The target is a RidA family protein from Pseudomonadota.

Target sequence: MTMPIPSNPPTVSPPVGAYSHVVQVKAGSDLFYIAGQVGLTPEGVLPASLEEQAEQAFANIARILTAEGMTAANLVKLNLYIVMGHPAATVRAARIKALGADIKAASTLVYVPQLVEPKYLVEVEAVAAR

Starting nanobody sequence: QVQLQESGGGLVQAGGSLRLSCAASGSISRIALMGWYRQAPGKEREFVATILSDGSPYYADSVKGRFTISRDNAKNTVYLQMNSLKPEDTAVYYCAVDGDSASDPWESYDYWGQGTQVTVSS

Computed backbone of the complex, before any changes:
């Protein structure tokens, strides 16, 4: 089992949050590409609020990691897509609740005009390795 | 803009206690996350503790059971009670906050204080 290796080159300003600039995956690791998760429950219910949708989206990531014998420590990359006009800090707080406060994954967060359905307020895709 | 002022650092003997505080001021309506990071000489900055607006705390493994984070939302202030201090806790401690602003998400993200020195002697 080979864990991803996070680092922050000193030639780049330090991260401004819970992420790493680089995550190295060694040869021989299994790579897992996790499709974008929206705030749907396992029963297919979509909560109305951003907070609840974000918590569910990250919980879905955590459930997929567990099903593959992994934890949040195996995350390599997170991409967060938030509909414009919604606060990013709420989504980051939801990430902490679902995945923990000390996430070392590389991370991208962007605002988008709309996700595939207007009712979806946030989507999270991920890469993991072991 | 948000300004952060840390206080409470100093010199303490091993086994002792210190309480850090950090007050956020400026044009801010909500603070979603408040937390502490630390950096020892020659090492990378590392996570210590964070606390959500609902009071839910999260800690690095190295400090669990010894440190307690709390916040006063009315004063926009976060506290770190550090007990059973060890020489390895010696570092500059930085306050960090993550705001909740839809109009300027880059400005409300991960503001940092200037740091307060904590030195634990054996």
């Amino acid at each position: 089992m080979t864990m991803p290796i996070p680092s922050n080159p000193p030639t780049v300003s330090p991260p401004v949050g819970a992420y790493s600039h680089v995550v190295q995956v060694k040869a021989g690791s299994d790579l897992f590409y996790i499709a974008g998760q929206v705030g749907l429950t396992p029963e297919g219910v979509l909560p109305a609020s951003l907070e609840e949708q974000a918590e569910q989206a990250f919980a879905n990531i955590a459930r997929i990691l567990t099903a593959e014998g992994m934890t949040a420590a195996n995350l390599v990359k997170l991409n967060l897509y938030i509909v414009m006009g919604h606060p990013a800090a709420t989504v980051r707080a939801a990430r902490i609740k679902a995945l923990g406060a000390d996430i070392k994954a590389a991370s991208t967060l962007v605002y988008v005009p709309q996700l595939v359905e207007p009712k979806y307020l946030v989507e999270v895709e991920a890469v993991a390795a072991r | 803009q948000v300004q952060l002022q840390e206080s409470g650092g100093g010199l303490v003997q091993a086994g002792g206690s210190l309480r850090l505080s950090c007050a956020a001021s400026g044009s801010i309506s909500r603070i979603a996350l408040m937390g502490w990071y630390r950096q020892a000489p020659g090492k990378e900055r590392e996570f210590v503790a964070t606390i959500l607006s609902d009071g839910s705390p999260y800690y690095a493994d190295s400090v669990k059971g010894r440190f307690t984070i709390s916040r006063d939302n009315a004063k926009n202030t976060v506290y770190l009670q550090m007990n059973s201090l060890k020489p390895e806790d010696t570092a500059v401690y930085y306050c960090a906050v993550d705001g909740d602003s839809a109009s300027d998400p880059w400005e409300s993200y991960d503001y940092w204080g200037q740091g307060t020195q904590v030195t634990v002697s054996s």

Every structure and every effect on binding described here is a computational prediction, not a measurement.

The first candidate makes the mutations Asp100Trp and Pro105Gln in the binder's CDR3 loop, where Asp100 rests against target Pro87 and Pro105 has no steady partner. Predicted binding is weaker, so the starting sequence remains the working design. No reliable pose emerges, though tryptophan may be too bulky beside that target loop.

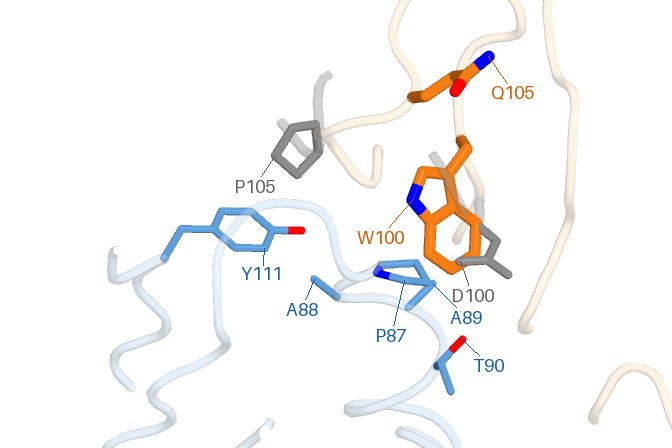
Asp100Trp and Pro105Gln are overlaid on the earlier pose near target Pro87 and Tyr111, with old side chains gray, new ones orange and target residues blue. Here and below, any dashes link polar atoms that lie close in one sampled model; the discussion ignores those that don't recur across predictions.

Asp54Ser in CDR2 and Asp98Glu in CDR3 alter two aspartates that form salt bridges to a target helix, at Lys97 and Arg92 respectively. The pair is predicted to diminish binding, and the binder's placement becomes uncertain. Serine gives up one charge, while the longer glutamate may misplace the other.

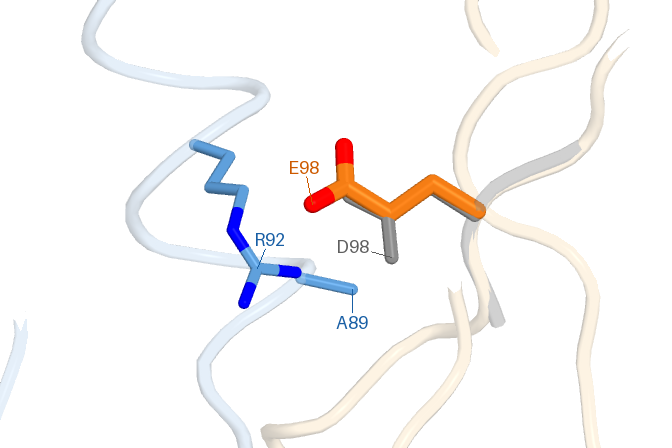
Asp98Glu is overlaid on the earlier pose beside target Ala89 and Arg92.

Next come Tyr58Asn and Tyr109Ile. The binder's Tyr58, in CDR2, lies against target Ile96 and Ala101, whereas its Tyr109, in CDR3, only grazes target Arg92. This candidate is expected to be a weaker binder. Its pose is unresolved, but a small, polar asparagine would plausibly cover the nonpolar patch less well than a ring.

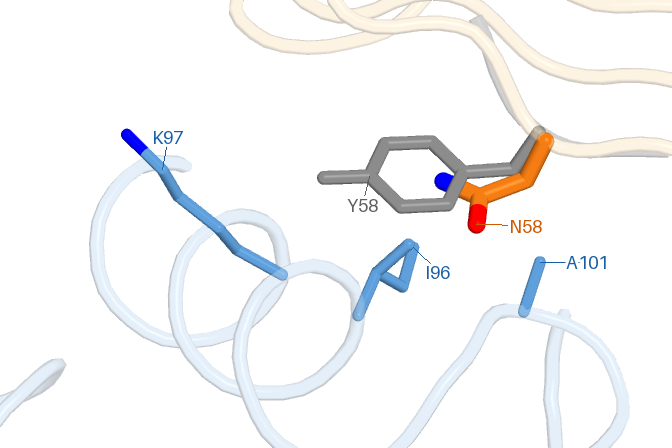
Tyr58Asn is shown with target Ile96, Lys97 and Ala101.

Asp98Glu and Asp100Glu lengthen two acidic side chains, the first touching target Ala89 and Arg92, the second target Pro87. The combination is predicted to be deleterious and yields no dependable pose. Because both charges are preserved, side-chain reach probably matters at one or both positions.

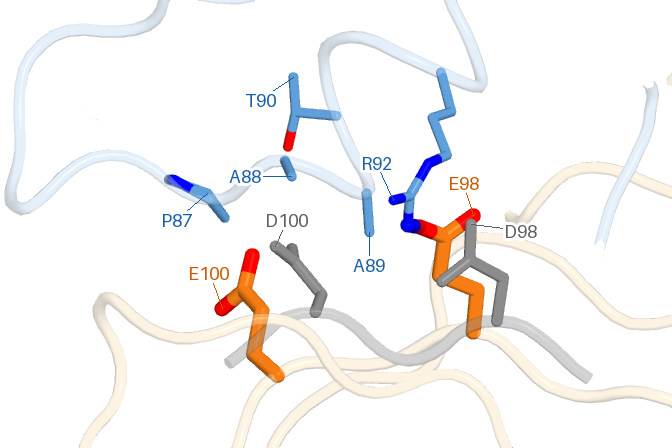
Asp98Glu and Asp100Glu appear with target Pro87, Ala89 and Arg92.

Another candidate combines Thr50Ile, Leu52Gln, Asp98Asn and Ala102Gln. In CDR2, Thr50 brushes target Ile96 and Ala101, and Leu52 sits on target Ala93, Ile96 and Lys97. In CDR3, Asp98 pairs with target Arg92 and Ala102 makes no consistent contact. Binding is predicted to be weaker. With no clear pose, the lost charge at binder position 98 and the added polarity at 52 are only suspects.

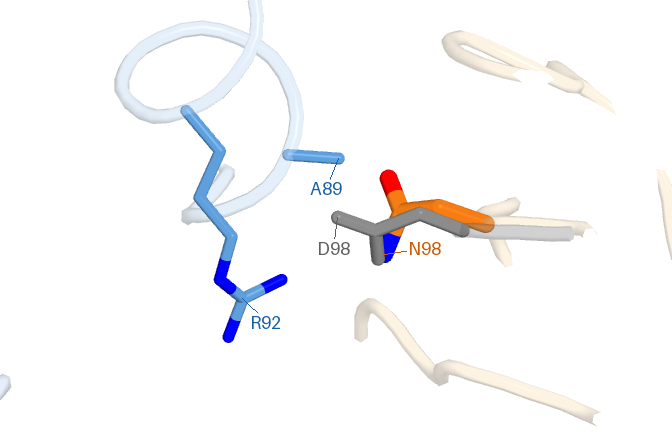
Asp98Asn is laid onto the earlier pose near target Ala89 and Arg92.

Asp54Asn and Asp98Pro replace the acidic partners of target Lys97 and Arg92. Together they are predicted to diminish binding, and the complex cannot be modelled reliably. Neither replacement can form a salt bridge, and proline may also distort the CDR3 backbone.

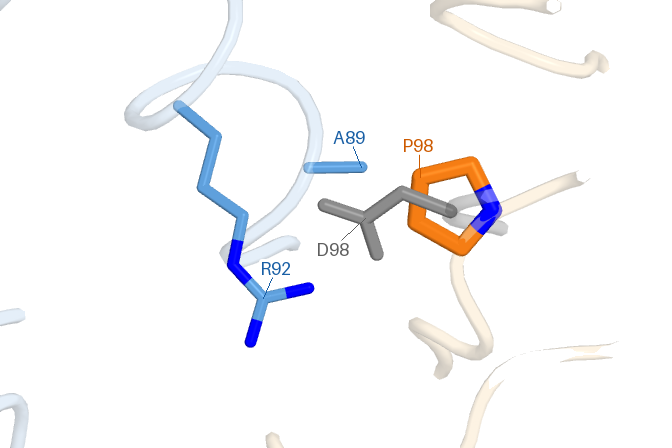
Asp98Pro is drawn beside target Ala89 and Arg92.

Ala32Thr changes a CDR1 residue resting on target Ala89, and Ser108Gly a CDR3 residue with no lasting contact. Predicted binding is stronger, and this becomes the working design. Thr32 still meets target Ala89, the Gly108 backbone hydrogen-bonds to target Arg92, and binder Tyr109 gains a backbone-to-backbone hydrogen bond with target Val16. Glycine's flexibility may let the loop settle closer, although threonine could also contribute.

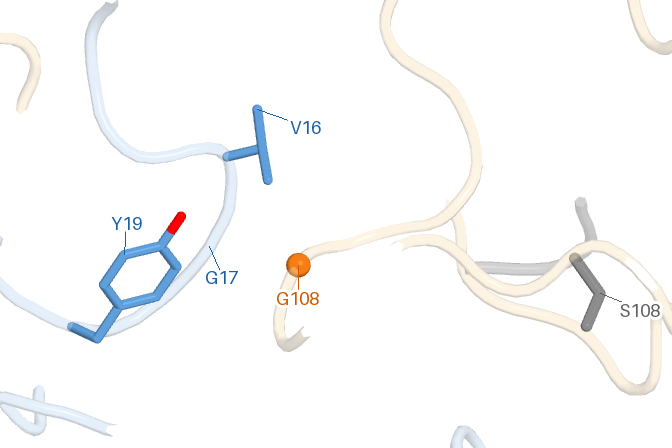
Ser108Gly is shown near target Val16, Gly17 and Tyr19, with the old binder laid onto the new pose.

On that background, Thr32Phe enlarges the residue facing target Ala89, and Asp110Asn neutralizes a CDR3 residue now salt-bridged to target Arg92. The result is expected to be a much weaker binder. No trustworthy pose is available, so crowding of the helix by phenylalanine and loss of the charge both remain possible causes.

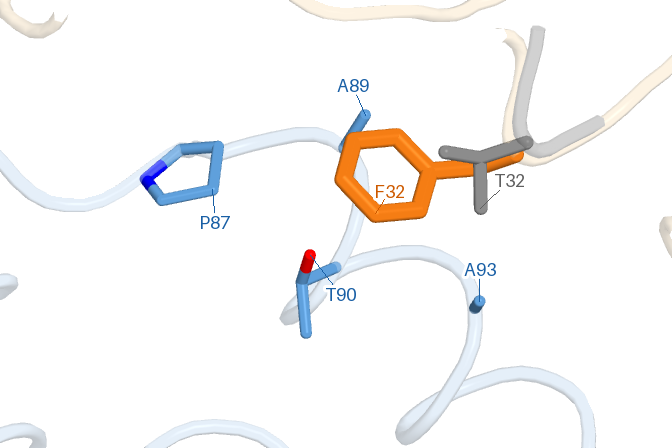
Thr32Phe is overlaid on the earlier pose among target Pro87, Ala89, Thr90 and Ala93.

Asp54Thr and Asp98Glu revisit the salt bridges to target Lys97 and Arg92, both present in the working design. Predicted binding is much weaker, with no settled placement. The likely reading is again that one bridge is removed and the other poorly positioned.

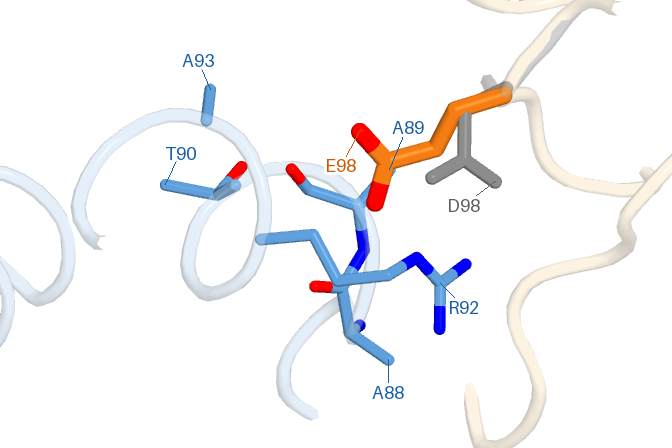
Asp98Glu is laid onto the earlier pose beside target Ala89, Arg92 and Ala93.

The next candidate carries Leu52Ile and Trp106Tyr. Binder Leu52 contacts target Ile96 and Lys97, while Trp106 in CDR3 just skims target Leu109. The pair is predicted to boost binding, and both mutations enter the working design. Ile52 lies against target Ala93 and Lys97, and Tyr106 makes a backbone hydrogen bond to target Arg92. Isoleucine may fit the helix better, or the smaller ring may let CDR3 shift closer.

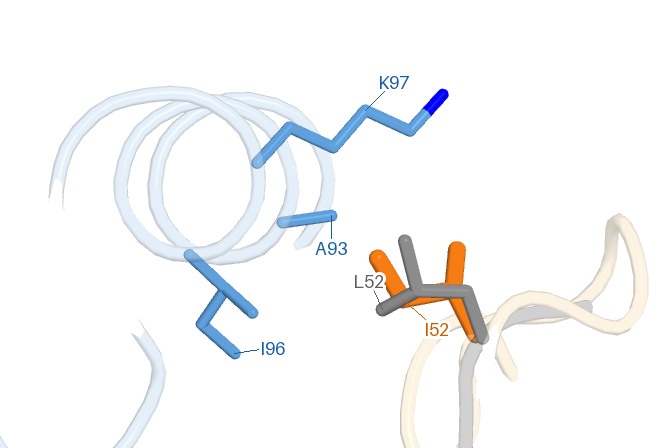
Leu52Ile is shown with target Ala93, Ile96 and Lys97.

Thr32Ser, Tyr58Arg, Asp98Tyr and Tyr106Asn then arrive together. Binder Thr32 and Asp98 touch target Ala89, binder Tyr58 covers target Ile96 and Lys97, and both Asp98 and the Tyr106 backbone engage target Arg92. The set is predicted to be strongly deleterious, and its contacts cannot be assigned. Possible causes include the lost salt bridge and an arginine placed near the positively charged target Lys97.

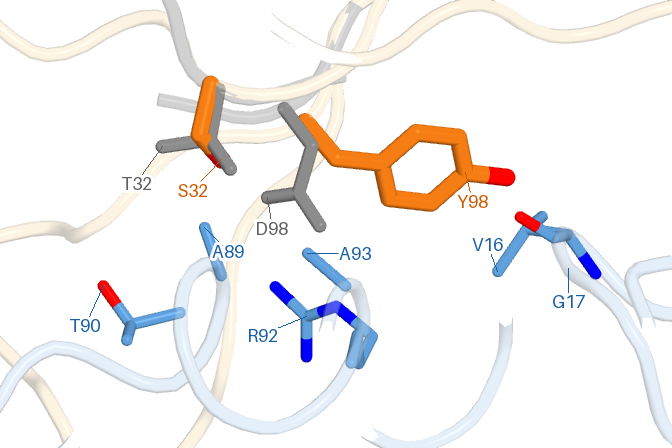
Asp98Tyr and Thr32Ser are overlaid on the earlier pose near target Val16, Ala89 and Arg92.

Asp100Glu, Ala102Ser, Glu107Asp and Asp110Tyr all fall in CDR3. Asp100 rests on target Pro87, and Ala102 lightly touches target Gly85, Pro87 and Tyr111. Glu107 forms salt bridges with target Arg92 and Arg95 and contacts target Ser107 and Leu109, while Asp110 also pairs with target Arg92. This candidate is expected to be a stronger binder and becomes the working design.

The pose shifts. Binder Tyr110 lies on target Gly17 and Ala18 and shares a backbone hydrogen bond with target Val16. Glu100 stays on target Pro87, Ser102 has no steady partner, and Asp107 keeps only glancing contacts. Binder framework residues Glu44 and Arg45 gain hydrogen bonds to the backbones of target Asn8 and Pro15, and binder Tyr106 reaches target Met84. These gains apparently outweigh the lost salt bridges and the withdrawal of binder Leu33 and Ile52 from target Ala93, though no single mutation can take the credit.

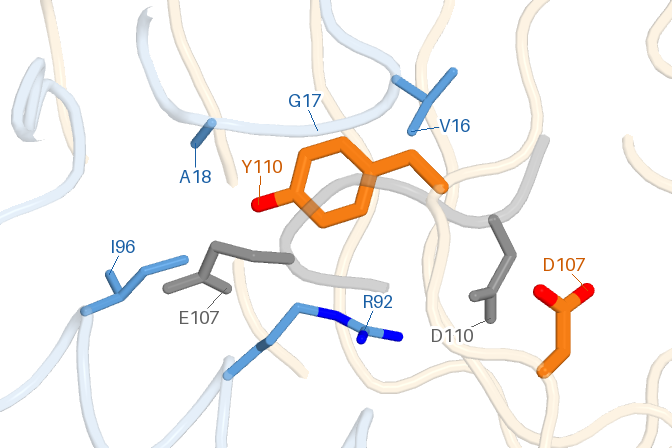
Glu107Asp and Asp110Tyr appear with target Val16, Gly17, Ala18 and Arg92, with the old binder laid onto the new pose.

Gly99Asp and Gly108Ala add side chains to two CDR3 glycines, the first scarcely touching target Ala89 and the second hydrogen-bonded through its backbone to target Arg92. They are predicted to diminish binding. Both contacts survive, and binder Glu100 and Pro105 even gain contacts with target Thr90 and Gly85, so the contacts do not explain the result.

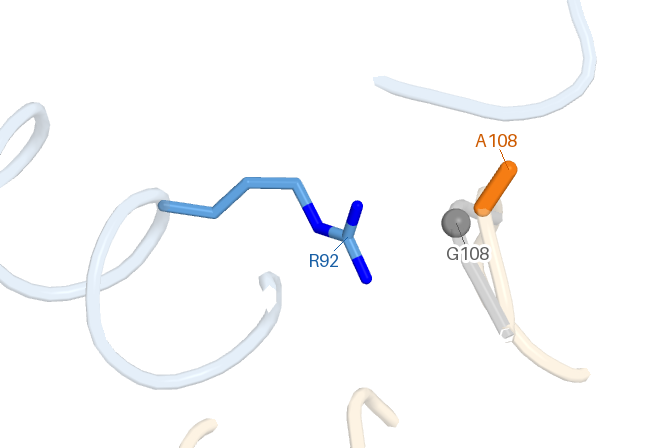
Gly108Ala is drawn beside target Arg92.

Tyr58Phe, Gly99Arg, Tyr106Arg and Gly108Ala change the same glycines and two tyrosines. Tyr58 covers target Ile96 and Ala101, while Tyr106 nestles against target Met84, Gly85 and Tyr111 and hydrogen-bonds to the Gly85 backbone. Predicted binding is weaker. Phe58 keeps its patch and adds target Lys97, Arg99 and Ala108 retain the glycines' contacts, and binder Glu100 gains a hydrogen bond to target Thr90. However, Arg106 finds no stable partner and binder Leu33 leaves target Ile96. Lost aromatic packing at binder position 106 is a plausible cause.

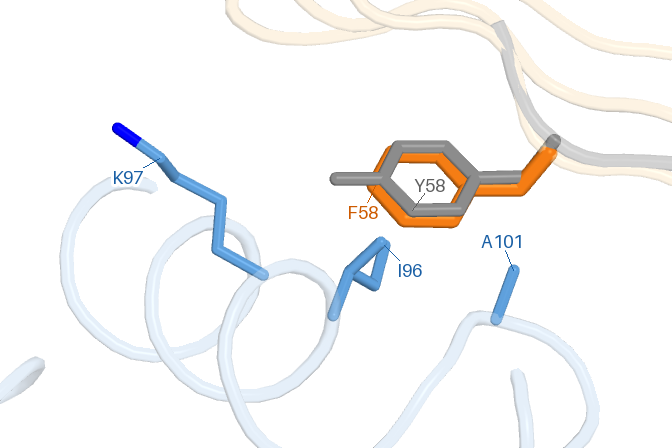
Tyr58Phe is shown with target Ile96, Lys97 and Ala101.

Glu100Ile and Tyr106Val replace the residue on target Pro87 and the ring against target Met84, Gly85 and Tyr111. The pair is predicted to be deleterious. Ile100 still touches target Pro87. Val106 retains packing against target Gly85 and Tyr111 and adds a backbone hydrogen bond to the latter, but loses target Met84 and the bond to Gly85. Binder Tyr110 also loses its bond to target Val16 and its contact with Ala18, suggesting that the effects spread along CDR3.

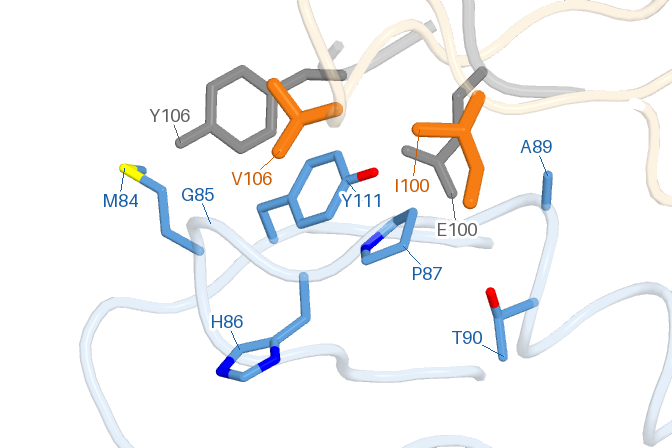
Tyr106Val and Glu100Ile appear with target Met84, Gly85, Pro87 and Tyr111.

The best design overall carries Ala32Thr, Leu52Ile, Asp100Glu, Ala102Ser, Trp106Tyr, Glu107Asp, Ser108Gly and Asp110Tyr. Its predicted binding is much stronger than that of the starting nanobody, and its interface is modelled with confidence.

Final sequence: QVQLQESGGGLVQAGGSLRLSCAASGSISRITLMGWYRQAPGKEREFVATIISDGSPYYADSVKGRFTISRDNAKNTVYLQMNSLKPEDTAVYYCAVDGESSSDPYDGYYYWGQGTQVTVSS

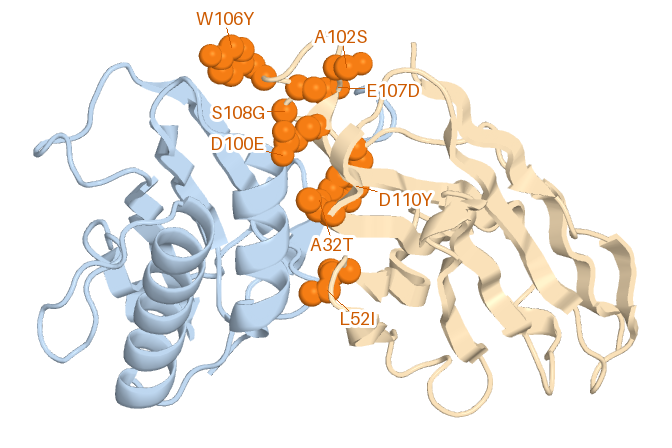
The final complex shows the target in pale blue and the binder in pale orange, with side chains that differ from the start as orange spheres.

The predictions favor a binder that meets the target helix with both charge and nonpolar packing. Aspartates at binder positions 54 and 98 pair with target Lys97 and Arg92. A compact residue at binder position 32 suits target Ala89, while binder Leu33, Phe47, Ile52 and Tyr58 cover the surface around target Ile96 and Ala101. In CDR3, the favored arrangement has tyrosine at 106 against target Met84, Gly85 and Tyr111, glycine at 108 offering its backbone to target Arg92, and tyrosine at 110 along the target's Val16 loop, supported by binder Tyr109 and Trp112.

The predictions disfavor candidates that replace either of those aspartates, put a large ring at binder position 32, remove the ring at 58 or 106, or add side chains at 99 and 108. Since every mutation is tested alongside others, these preferences are firmer for the combinations than for any single position.